The site on this target poses a problem of mixed chemistry. A strip of greasy side chains, contributed by a strand and two helices, offers a place to bury hydrophobic groups, but it is hemmed in by lysine, arginine, aspartate and glutamate. A binder has to fill the strip while giving the surrounding charges suitable partners. The target is the plasmid stabilization system protein from Methanobrevibacter cuticularis, and the sequence shown may be only one domain of it. The binder is a nanobody, a single antibody domain that makes contact through three loops, CDR1 to CDR3.

Target sequence: MLINLKKDISFKIKVYPQVDKFLKRLSKKDPLNLKQVMGSIREIEKEPYKYGFIQGSVKARKKRKGDYRIIYMVDDSTNPPEILIFQAEHRKKVYKNIEDLL

Starting nanobody sequence: QVQLQESGGGLVQAGGSLRLSCAASGNVDGIFAMGWYRQAPGKERELVAGISKYGVATYADSVKGRFTISRDNAKNTVYLQMNSLKPEDTAVYYCAVSLTFLLEEESDVAYWGQGTQVTVSS

Here is the predicted structure of the unmutated complex.
């Protein structure tokens, strides 16, 4: 068991291709919303276990920021542990593809 | 694993401009944020500006409106355009890269450059 200092735990961020594409699109079309979504991902980095699971999953978590939702998972099986950002879209659309991402 | 090559520092008169560059090489796939910190003699190192992979920039209040950060993702290079320079901008400027999504705190920095001196004379 690794000695774990809660304040000093580093997580590796992995951004799925659809999230990378979405963030690049926002950077061109909607910089204010990009900043909000990026800040939301930053909050996940700081407190990855704070946010609850989506309905019907024991792995996928959601974090809401305004009209956007971030769907992610924490993978503790690696060193460093990883945060996998699966989806970041307008909240009305986010649930359609979750099972395909897991 | 990551090497940083800084350039562009030097001596300039107050009111002048400099442009800093920092190119990252090596294992760059995990770099999400790049930017600069500076340290004046006898002072703590402070964030000057950071920019994310997706273009979100953050500035220290003392440099807003005078400094502009930009990034070329294809070259893994970050630039700092410093205009309207003041004597209080005199410091060693350090390129910083981070594996976190934004560069906000010194603890976010994964790799530091060697530092480049910027001196602004009256």
């Amino acid at each position: 068991m690794l000695i774990n200092l809660k304040k000093d735990i580093s997580f590796k961020i992995k951004v799925y291709p659809q999230v990378d594409k979405f963030l690049k699109r926002l950077s061109k079309k909607d910089p204010l919303n990009l900043k909000q979504v990026m800040g939301s991902i930053r909050e996940i980095e700081k407190e990855p276990y704070k946010y609850g699971f989506i309905q019907g999953s024991v792995k996928a978590r959601k974090k809401r920021k305004g009209d956007y939702r971030i769907i992610y998972m924490v993978d503790d099986s690696t060193n460093p542990p990883e945060i996998l950002i699966f989806q970041a879209e307008h909240r009305k659309k986010v649930y359609k593809n979750i099972e395909d991402l897991l | 694993q990551v090497q940083l090559q800084e350039s562009g520092g030097g001596l300039v008169q107050a009111g002048g401009s400099l442009r800093l560059s920092c190119a990252a090489s090596g294992n760059v796939d995990g770099i999400f944020a790049m930017g600069w910190y500076r340290q004046a003699p006898g002072k703590e190192r402070e964030l000057v500006a950071g920019i994310s992979k997706y273009g979100v920039a953050t500035y220290a209040d003392s440099v807003k409106g005078r400094f502009t950060i930009s990034r070329d993702n294809a070259k893994n290079t970050v630039y700092l355009q410093m205009n309207s320079l003041k004597p209080e901008d005199t410091a060693v400027y350090y390129c910083a890269v981070s594996l976190t999504f934004l560069l906000e705190e010194e603890s976010d920095v994964a790799y530091w450059g060697q530092g480049t001196q910027v001196t602004v004379s009256s």

Residues are numbered sequentially along each chain as printed, not by an antibody scheme. Structures and effects on binding alike come from computation, not from experiment.

In the modelled starting complex, the binder's Phe32 (CDR1) and Phe101 (CDR3) cover the target's Ile13 and Val15, with Phe101 also reaching Leu23, Met38 and Ile41. From CDR2, Tyr54 hydrogen-bonds to the target's Asp20 and lies across Leu23, Lys24, Leu34 and Met38, while Val56 sits on Leu34, Lys35 and Met38. Binder charges meet target charges around the rim: Lys53 pairs with Asp20, Glu104 with Arg42 and Lys46, and Asp108 with Arg42. Each step below is compared with the parent sequence, meaning the best design so far.

The first step combines Lys53→Pro in CDR2 with Glu105→Asp and Asp108→Val in CDR3. The effect of these replacements on binding is predicted to be strongly detrimental, and the parent sequence stands. In the parent, Lys53 and Asp108 form salt bridges with the target's Asp20 and Arg42, and Glu105 only grazes Lys46. The variant has no trustworthy modelled pose, so its new contacts are unknown. Proline and valine carry no charge and cannot form those two salt bridges, which probably contributes, though the three changes are not separated.

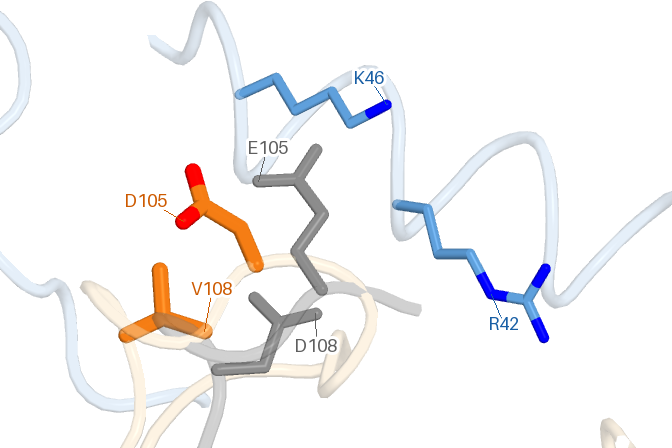
Binder replacements Glu105→Asp and Asp108→Val near target residues Arg42 and Lys46, with the old side chains gray, the new ones orange and the target's residues blue. Dashes in these pictures mark polar contacts in a single prediction; the text goes by what most predictions agree on, which may be fewer bonds.

The next step brings together Ser52→Asp in CDR2 and Leu99→Tyr and Asp108→Asn in CDR3. The binder carrying them is predicted to outperform the parent sequence, and all three are carried forward. Asp52 still only brushes the target's Met38, and Tyr99 keeps a slight touch on Ile13. Asn108 gives up the salt bridge with Arg42 and hydrogen-bonds to Ser10 instead. Nearby, the binder's Thr100 gains a hydrogen bond to Glu45 and Leu102 settles against the same residue, while Glu104 loses its salt bridge with Lys46. A neutral polar side chain plausibly suits Ser10, but the gain belongs to the set.

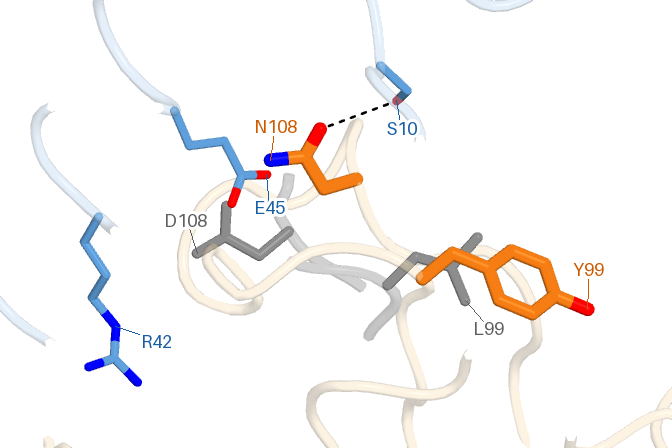
Binder replacements Asp108→Asn and Leu99→Tyr near target residues Ser10, Arg42 and Glu45.

A single replacement follows, Leu102→Phe in CDR3. The variant shows much poorer predicted binding and is not kept. Phe102 touches the same target residues as Leu102 did, namely Arg42, Glu45 and Lys46. The differences lie around it: Val56 leaves Lys35, Thr100 no longer rests on Glu45, and Phe101 trades Ile13 for Arg42. The bulkier ring may be disturbing its neighbors, although the contacts alone do not account for so large a drop.

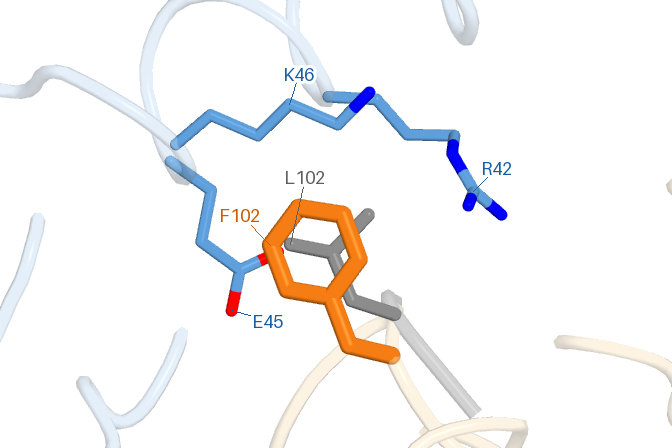
Binder replacement Leu102→Phe near target residues Arg42, Glu45 and Lys46.

The same position is then tested with Leu102→Tyr. Against the target, this makes for a much worse binder by prediction, so leucine stays. Tyr102 keeps contact with the target's Lys46 and reaches Lys7, but gives up Arg42 and Glu45. As with phenylalanine, a large aromatic side chain seems too big for a spot that leucine fills.

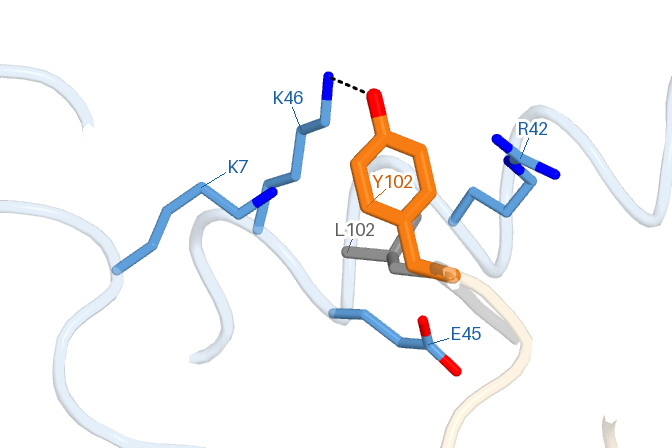
Binder replacement Leu102→Tyr near target residues Lys7, Arg42, Glu45 and Lys46.

The next step pairs Ala33→Phe in CDR1 with Glu105→Arg in CDR3. In terms of binding the target, the pair presumably makes the binder far inferior to the parent sequence, which is retained. Ala33 has no steady contact with the target, whereas Phe33 lies on Arg42. Glu105 grazes Lys46; Arg105 grazes Ile9 instead. Thr100 also loses its packing on Glu45. Phenylalanine is much larger than alanine and may force a rearrangement, but this step alone cannot say which replacement does the harm.

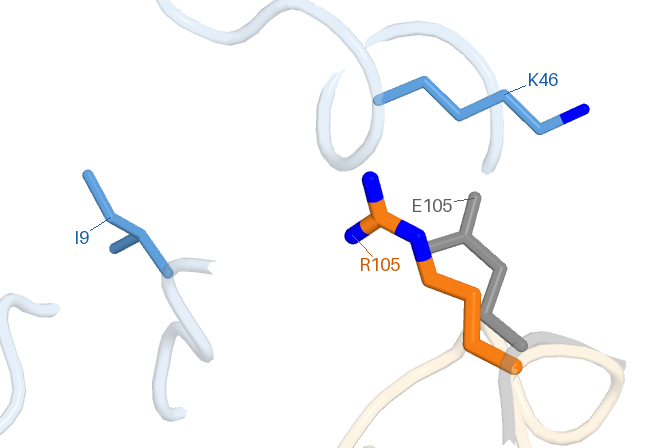
Binder replacement Glu105→Arg near target residues Ile9 and Lys46.

Attention moves to CDR2 with Tyr54→Met. Binding to the target is what is examined, and the predicted result is a large loss relative to the parent sequence, which remains in place. Tyr54 hydrogen-bonds to Asp20 and covers Leu23, Lys24, Leu34 and Met38. No dependable pose exists for the methionine variant. Methionine is greasy enough for the leucines, but it lacks the hydroxyl and the ring, a likely reason for the drop.

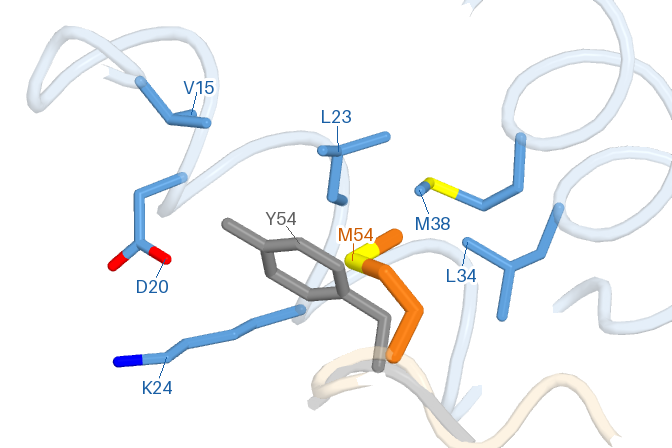
Binder replacement Tyr54→Met, laid onto the earlier design's pose, near target residues Val15, Asp20, Leu23, Lys24, Leu34 and Met38.

Position 102 returns with Leu102→Pro. The effect on binding is predicted to be severely unfavorable, and the parent sequence is unchanged. Leucine's contacts with the target's Arg42, Glu45 and Lys46 have no reliable counterpart in the variant's model. Proline is smaller and stiffens the backbone, which may be poorly tolerated in this loop.

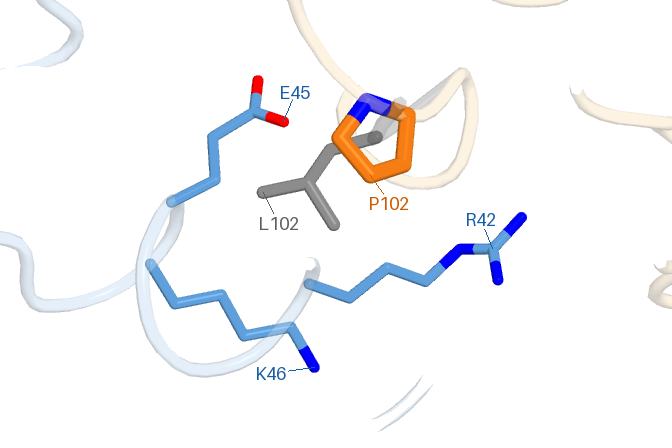
Binder replacement Leu102→Pro, laid onto the earlier design's pose, near target residues Arg42, Glu45 and Lys46.

Next comes Tyr54→Asn. The nanobody carrying it is predicted to fall far short of the parent sequence, and tyrosine is kept. Asparagine could in principle still hydrogen-bond near Asp20, but it is too small and polar to cover Leu23, Leu34 and Met38 as tyrosine does. That is an inference, since the variant's pose is not modelled with confidence.

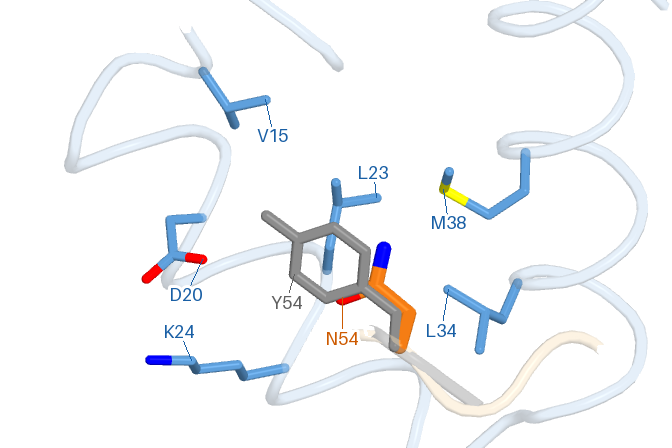
Binder replacement Tyr54→Asn, laid onto the earlier design's pose, near target residues Val15, Asp20, Leu23, Lys24, Leu34 and Met38.

Three replacements come together in the next step: Phe32→Met in CDR1, Tyr54→His in CDR2 and Tyr99→Leu in CDR3. The variant shows much poorer computed binding and is dropped. In the parent, Phe32 covers the target's Ile13 and Val15, Tyr54 holds Asp20 and its greasy neighbors, and Tyr99 lightly touches Ile13. None of the new side chains can be placed reliably. Histidine's smaller, more polar ring may be a poor substitute at 54, yet the loss cannot be assigned to one change.

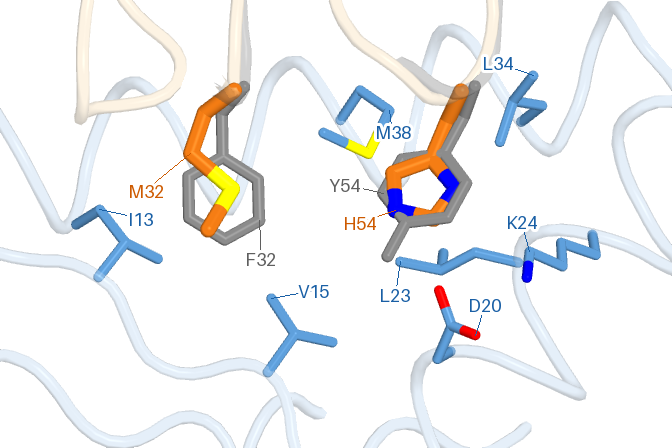
Binder replacements Tyr54→His and Phe32→Met, laid onto the earlier design's pose, near target residues Ile13, Val15, Asp20, Leu23, Lys24, Leu34 and Met38.

Another triple joins Tyr54→Val in CDR2 to Tyr99→Arg and Thr100→Lys in CDR3. Against the target, this set makes for a far worse binder by prediction, and the parent sequence holds. Thr100 hydrogen-bonds to Glu45 and rests on it, and Tyr99 has only its faint touch on Ile13. The model offers no firm pose for the variant. Valine can neither hydrogen-bond to Asp20 through its side chain nor span tyrosine's surface, a plausible part of the loss alongside the two added charges.

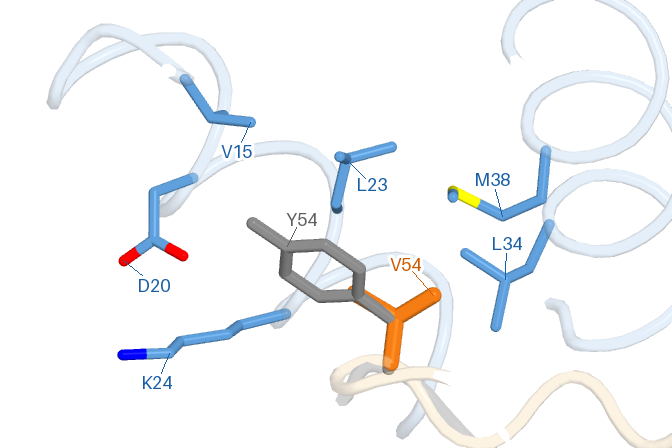
Binder replacement Tyr54→Val, laid onto the earlier design's pose, near target residues Val15, Asp20, Leu23, Lys24, Leu34 and Met38.

The next step joins Tyr54→Thr in CDR2 to Ser107→His in CDR3. In terms of binding the target, the pair presumably leaves the binder far inferior to the parent sequence, which is kept. Ser107 sits against the target's Asp8, and Tyr54 plays its usual double role. Threonine retains a hydroxyl but not the ring, so much of the greasy coverage probably goes. The contribution of His107 is unknown, as the pose is unreliable.

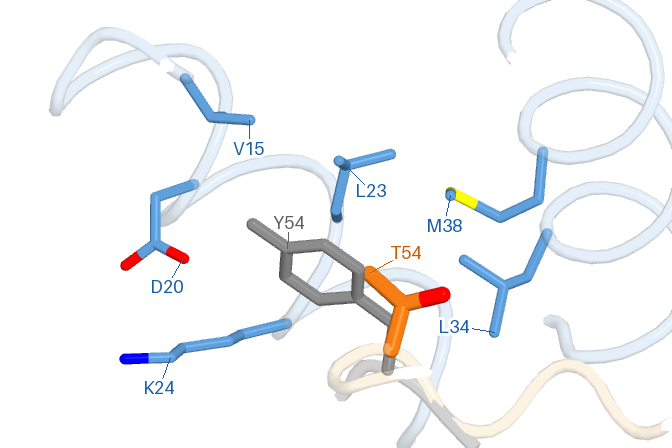
Binder replacement Tyr54→Thr, laid onto the earlier design's pose, near target residues Val15, Asp20, Leu23, Lys24, Leu34 and Met38.

Asp52→Leu in CDR2 and Tyr99→Met in CDR3 are then examined together for binding to the target, and the predicted result is a large loss relative to the parent sequence. Neither is retained. Leu52 packs more fully on the target's Met38 than Asp52, which only grazes it, and Met99 keeps the light touch on Ile13. Nothing in these contacts explains the drop.

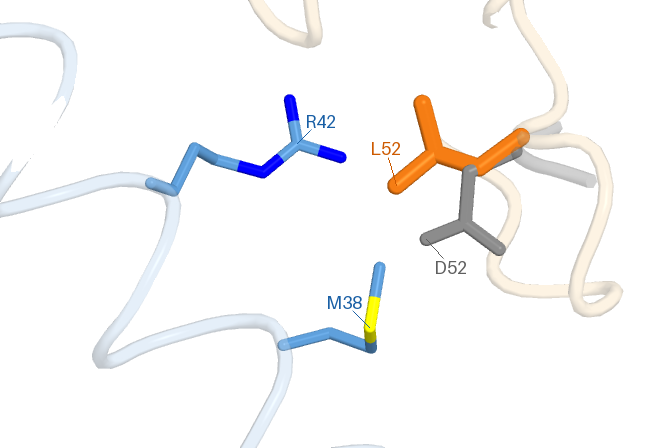
Binder replacement Asp52→Leu near target residues Met38 and Arg42.

Glu105→Arg now appears by itself. Its effect on binding is predicted to be favorable, and Arg105 is carried forward. Glu105 merely grazes Lys46, whereas Arg105 forms a salt bridge with the target's Glu45, a sensible match of opposite charges. Tyr99 also settles on Lys12 and makes a backbone-to-backbone hydrogen bond with Ile13, and Phe32 reaches Met38. In exchange, Phe101 loses Val15 and its backbone hydrogen bond to Glu45, and Leu102 leaves Arg42. Since arginine alone does well here, the earlier failure alongside Phe33 is not a general fault of arginine at 105.

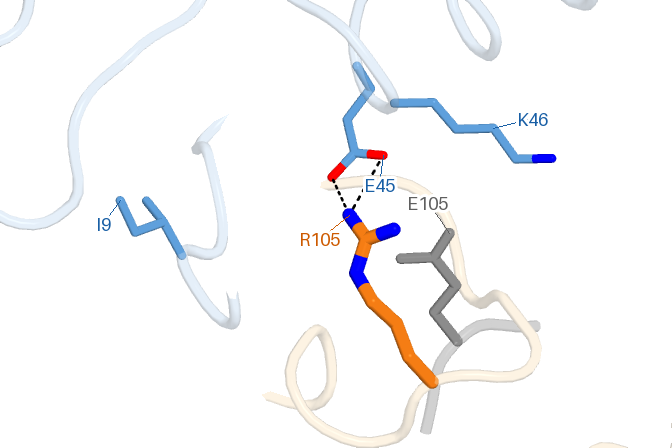
Binder replacement Glu105→Arg near target residues Ile9, Glu45 and Lys46.

The following step combines Tyr54→Lys and Thr58→Val in CDR2 with Phe101→Leu in CDR3. The binder carrying all three is expected to underperform the parent sequence by a wide margin, and none is kept. Thr58 hydrogen-bonds to the target's Arg42, which valine's side chain cannot do. Phe101 covers Ile13, Met38, Ile41, Arg42 and Glu45. Lys54 could attract Asp20 but would also sit near Lys24, and it has no ring. Without a reliable pose, these remain possible causes only.

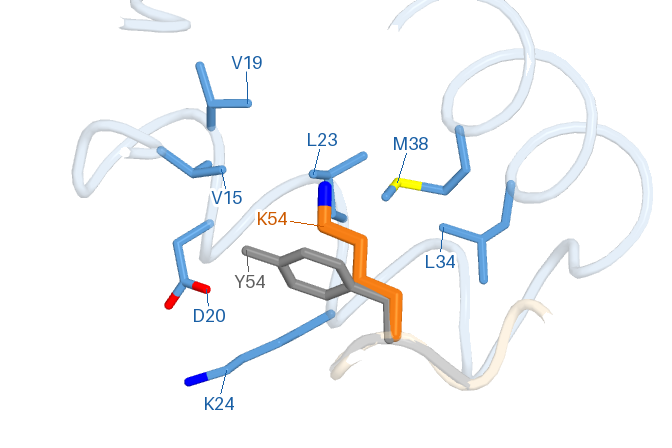
Binder replacement Tyr54→Lys, laid onto the earlier design's pose, near target residues Val15, Val19, Asp20, Leu23, Lys24, Leu34 and Met38.

Thr58→Tyr in CDR2 is next, together with Phe101→Tyr in CDR3. The variant shows much poorer predicted binding, and the parent sequence stays. Tyr58 has no steady contact with the target, so the hydrogen bond to Arg42 disappears. Tyr101 only grazes Ile13, leaving Met38 and Ile41 uncovered; its added hydroxyl may fit badly in so greasy a spot. New contacts with Arg42 from Leu102 and Glu104, and a hydrogen bond from Arg105 to the backbone of Lys7, do not compensate.

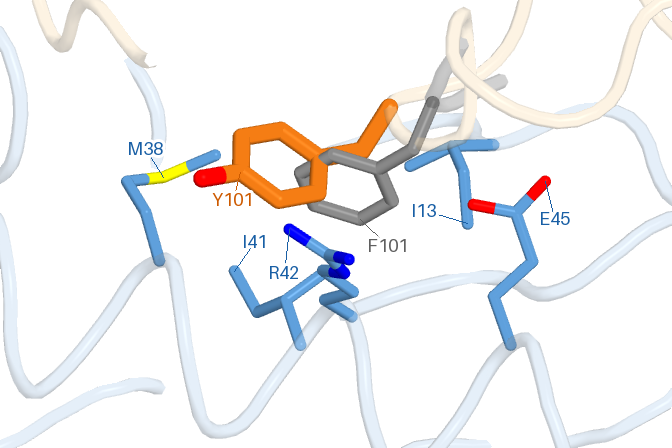
Binder replacement Phe101→Tyr near target residues Ile13, Met38, Ile41, Arg42 and Glu45.

The next step pairs Phe32→Leu in CDR1 with Thr100→Ala in CDR3. Against the target, the two make for a better binder by prediction, and both are carried forward. Phe32 rests on Ile13 and Met38; Leu32 rests on Ile13 and Val15. Ala100 keeps Ile13 but gives up Thr100's contact with Glu45. Phe101 regains Val15 and its backbone hydrogen bond to Glu45, while its packing on Arg42 and Glu45 goes. One blemish is that Lys53 now lies close to the target's Lys24, a like charge. The smaller side chains may let Phe101 settle more deeply among the greasy residues, though the two effects are not separated.

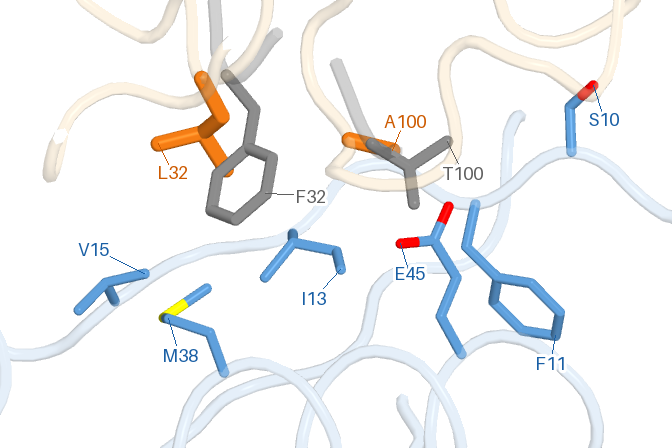
Binder replacements Thr100→Ala and Phe32→Leu near target residues Ser10, Phe11, Ile13, Val15, Met38 and Glu45.

Tyr54→His in CDR2 now comes with Phe101→Leu and Leu102→Gln in CDR3. In terms of binding the target, the trio presumably makes the binder far inferior to the parent sequence, which is retained. All three positions are busy in the parent: Tyr54 on Asp20 and its neighbors, Phe101 on Ile13, Val15, Met38 and Ile41, and Leu102 on Arg42, Glu45 and Lys46. The variant's pose is uncertain. Glutamine is more polar than leucine, and leucine smaller than phenylalanine, so greasy contact probably shrinks, but no single change can be blamed.

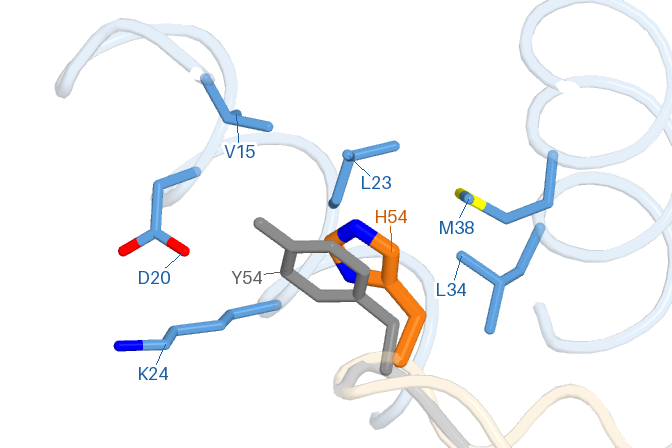
Binder replacement Tyr54→His, laid onto the earlier design's pose, near target residues Val15, Asp20, Leu23, Lys24, Leu34 and Met38.

Leu32→Tyr in CDR1 and Phe101→Val in CDR3 are examined together for binding to the target, and the predicted result is a loss relative to the parent sequence, plain rather than large. Neither is kept. Tyr32 touches the same Ile13 and Val15 as Leu32. Val101 keeps Met38 and gains packing on Arg42, but loses Ile13, Val15 and Ile41, along with one of two backbone hydrogen bonds; the bond to Glu45 survives. Ser107 also loses its hydrogen bond to Ser10. Valine is probably too small to fill phenylalanine's place, though Tyr32 may share in the loss.

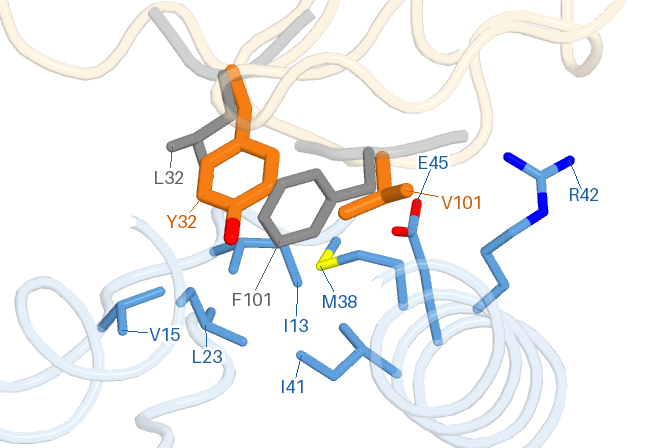
Binder replacements Phe101→Val and Leu32→Tyr near target residues Ile13, Val15, Leu23, Met38, Ile41, Arg42 and Glu45.

The best design overall is therefore the one reached with Leu32 and Ala100. It differs from the starting nanobody by Phe32→Leu, Ser52→Asp, Leu99→Tyr, Thr100→Ala, Glu105→Arg and Asp108→Asn, and it is predicted to bind far better than that start, with a confidently modelled interface.

Final nanobody sequence: QVQLQESGGGLVQAGGSLRLSCAASGNVDGILAMGWYRQAPGKERELVAGIDKYGVATYADSVKGRFTISRDNAKNTVYLQMNSLKPEDTAVYYCAVSYAFLLERESNVAYWGQGTQVTVSS

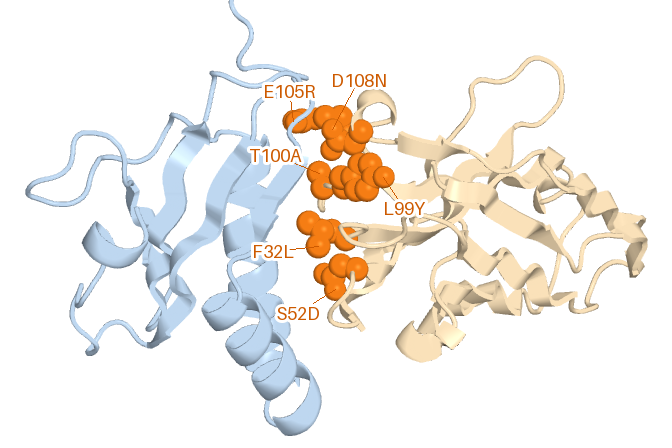
The whole final complex, with the target pale blue, the binder pale orange and the side chains that differ from the start shown as orange spheres.

What this target wants from a binder, as far as the predictions go, is a greasy core with well-matched edges. Tyrosine at 54 is the clearest requirement: methionine and asparagine each fail alone, and histidine, valine, threonine and lysine fail in combinations. The site seems to favor a side chain that is both broad and aromatic, to cover Leu23, Leu34 and Met38, and able to hydrogen-bond to Asp20. Position 102 favors leucine, since phenylalanine, tyrosine and proline each cause a large predicted loss alone, and glutamine appears only in a failing set.

Phenylalanine at 101 looks valuable against Ile13, Val15, Met38 and Ile41. Leucine, tyrosine and valine there all accompany losses, but always beside other changes, so the case is strong rather than closed. Position 32 favors a hydrophobic side chain over Ile13 and Val15; leucine succeeds together with Ala100, while methionine and tyrosine are seen only in losing combinations.

At the edges, the predictions favor arginine at 105, which works alone, although in the final model it lies against Asp8 rather than pairing with Glu45. Asparagine at 108, hydrogen-bonding to Ser10 and Glu45, belongs to a successful set, as do aspartate at 52 and tyrosine at 99. Lys53 facing Asp20 and Glu104 facing Arg42 are worth keeping as charge pairs, though Lys53 is tested only within a group and Glu104 not at all. Best avoided are bulky rings or proline at 102, anything but tyrosine at 54 among the residues tried, and, more tentatively, phenylalanine at 33.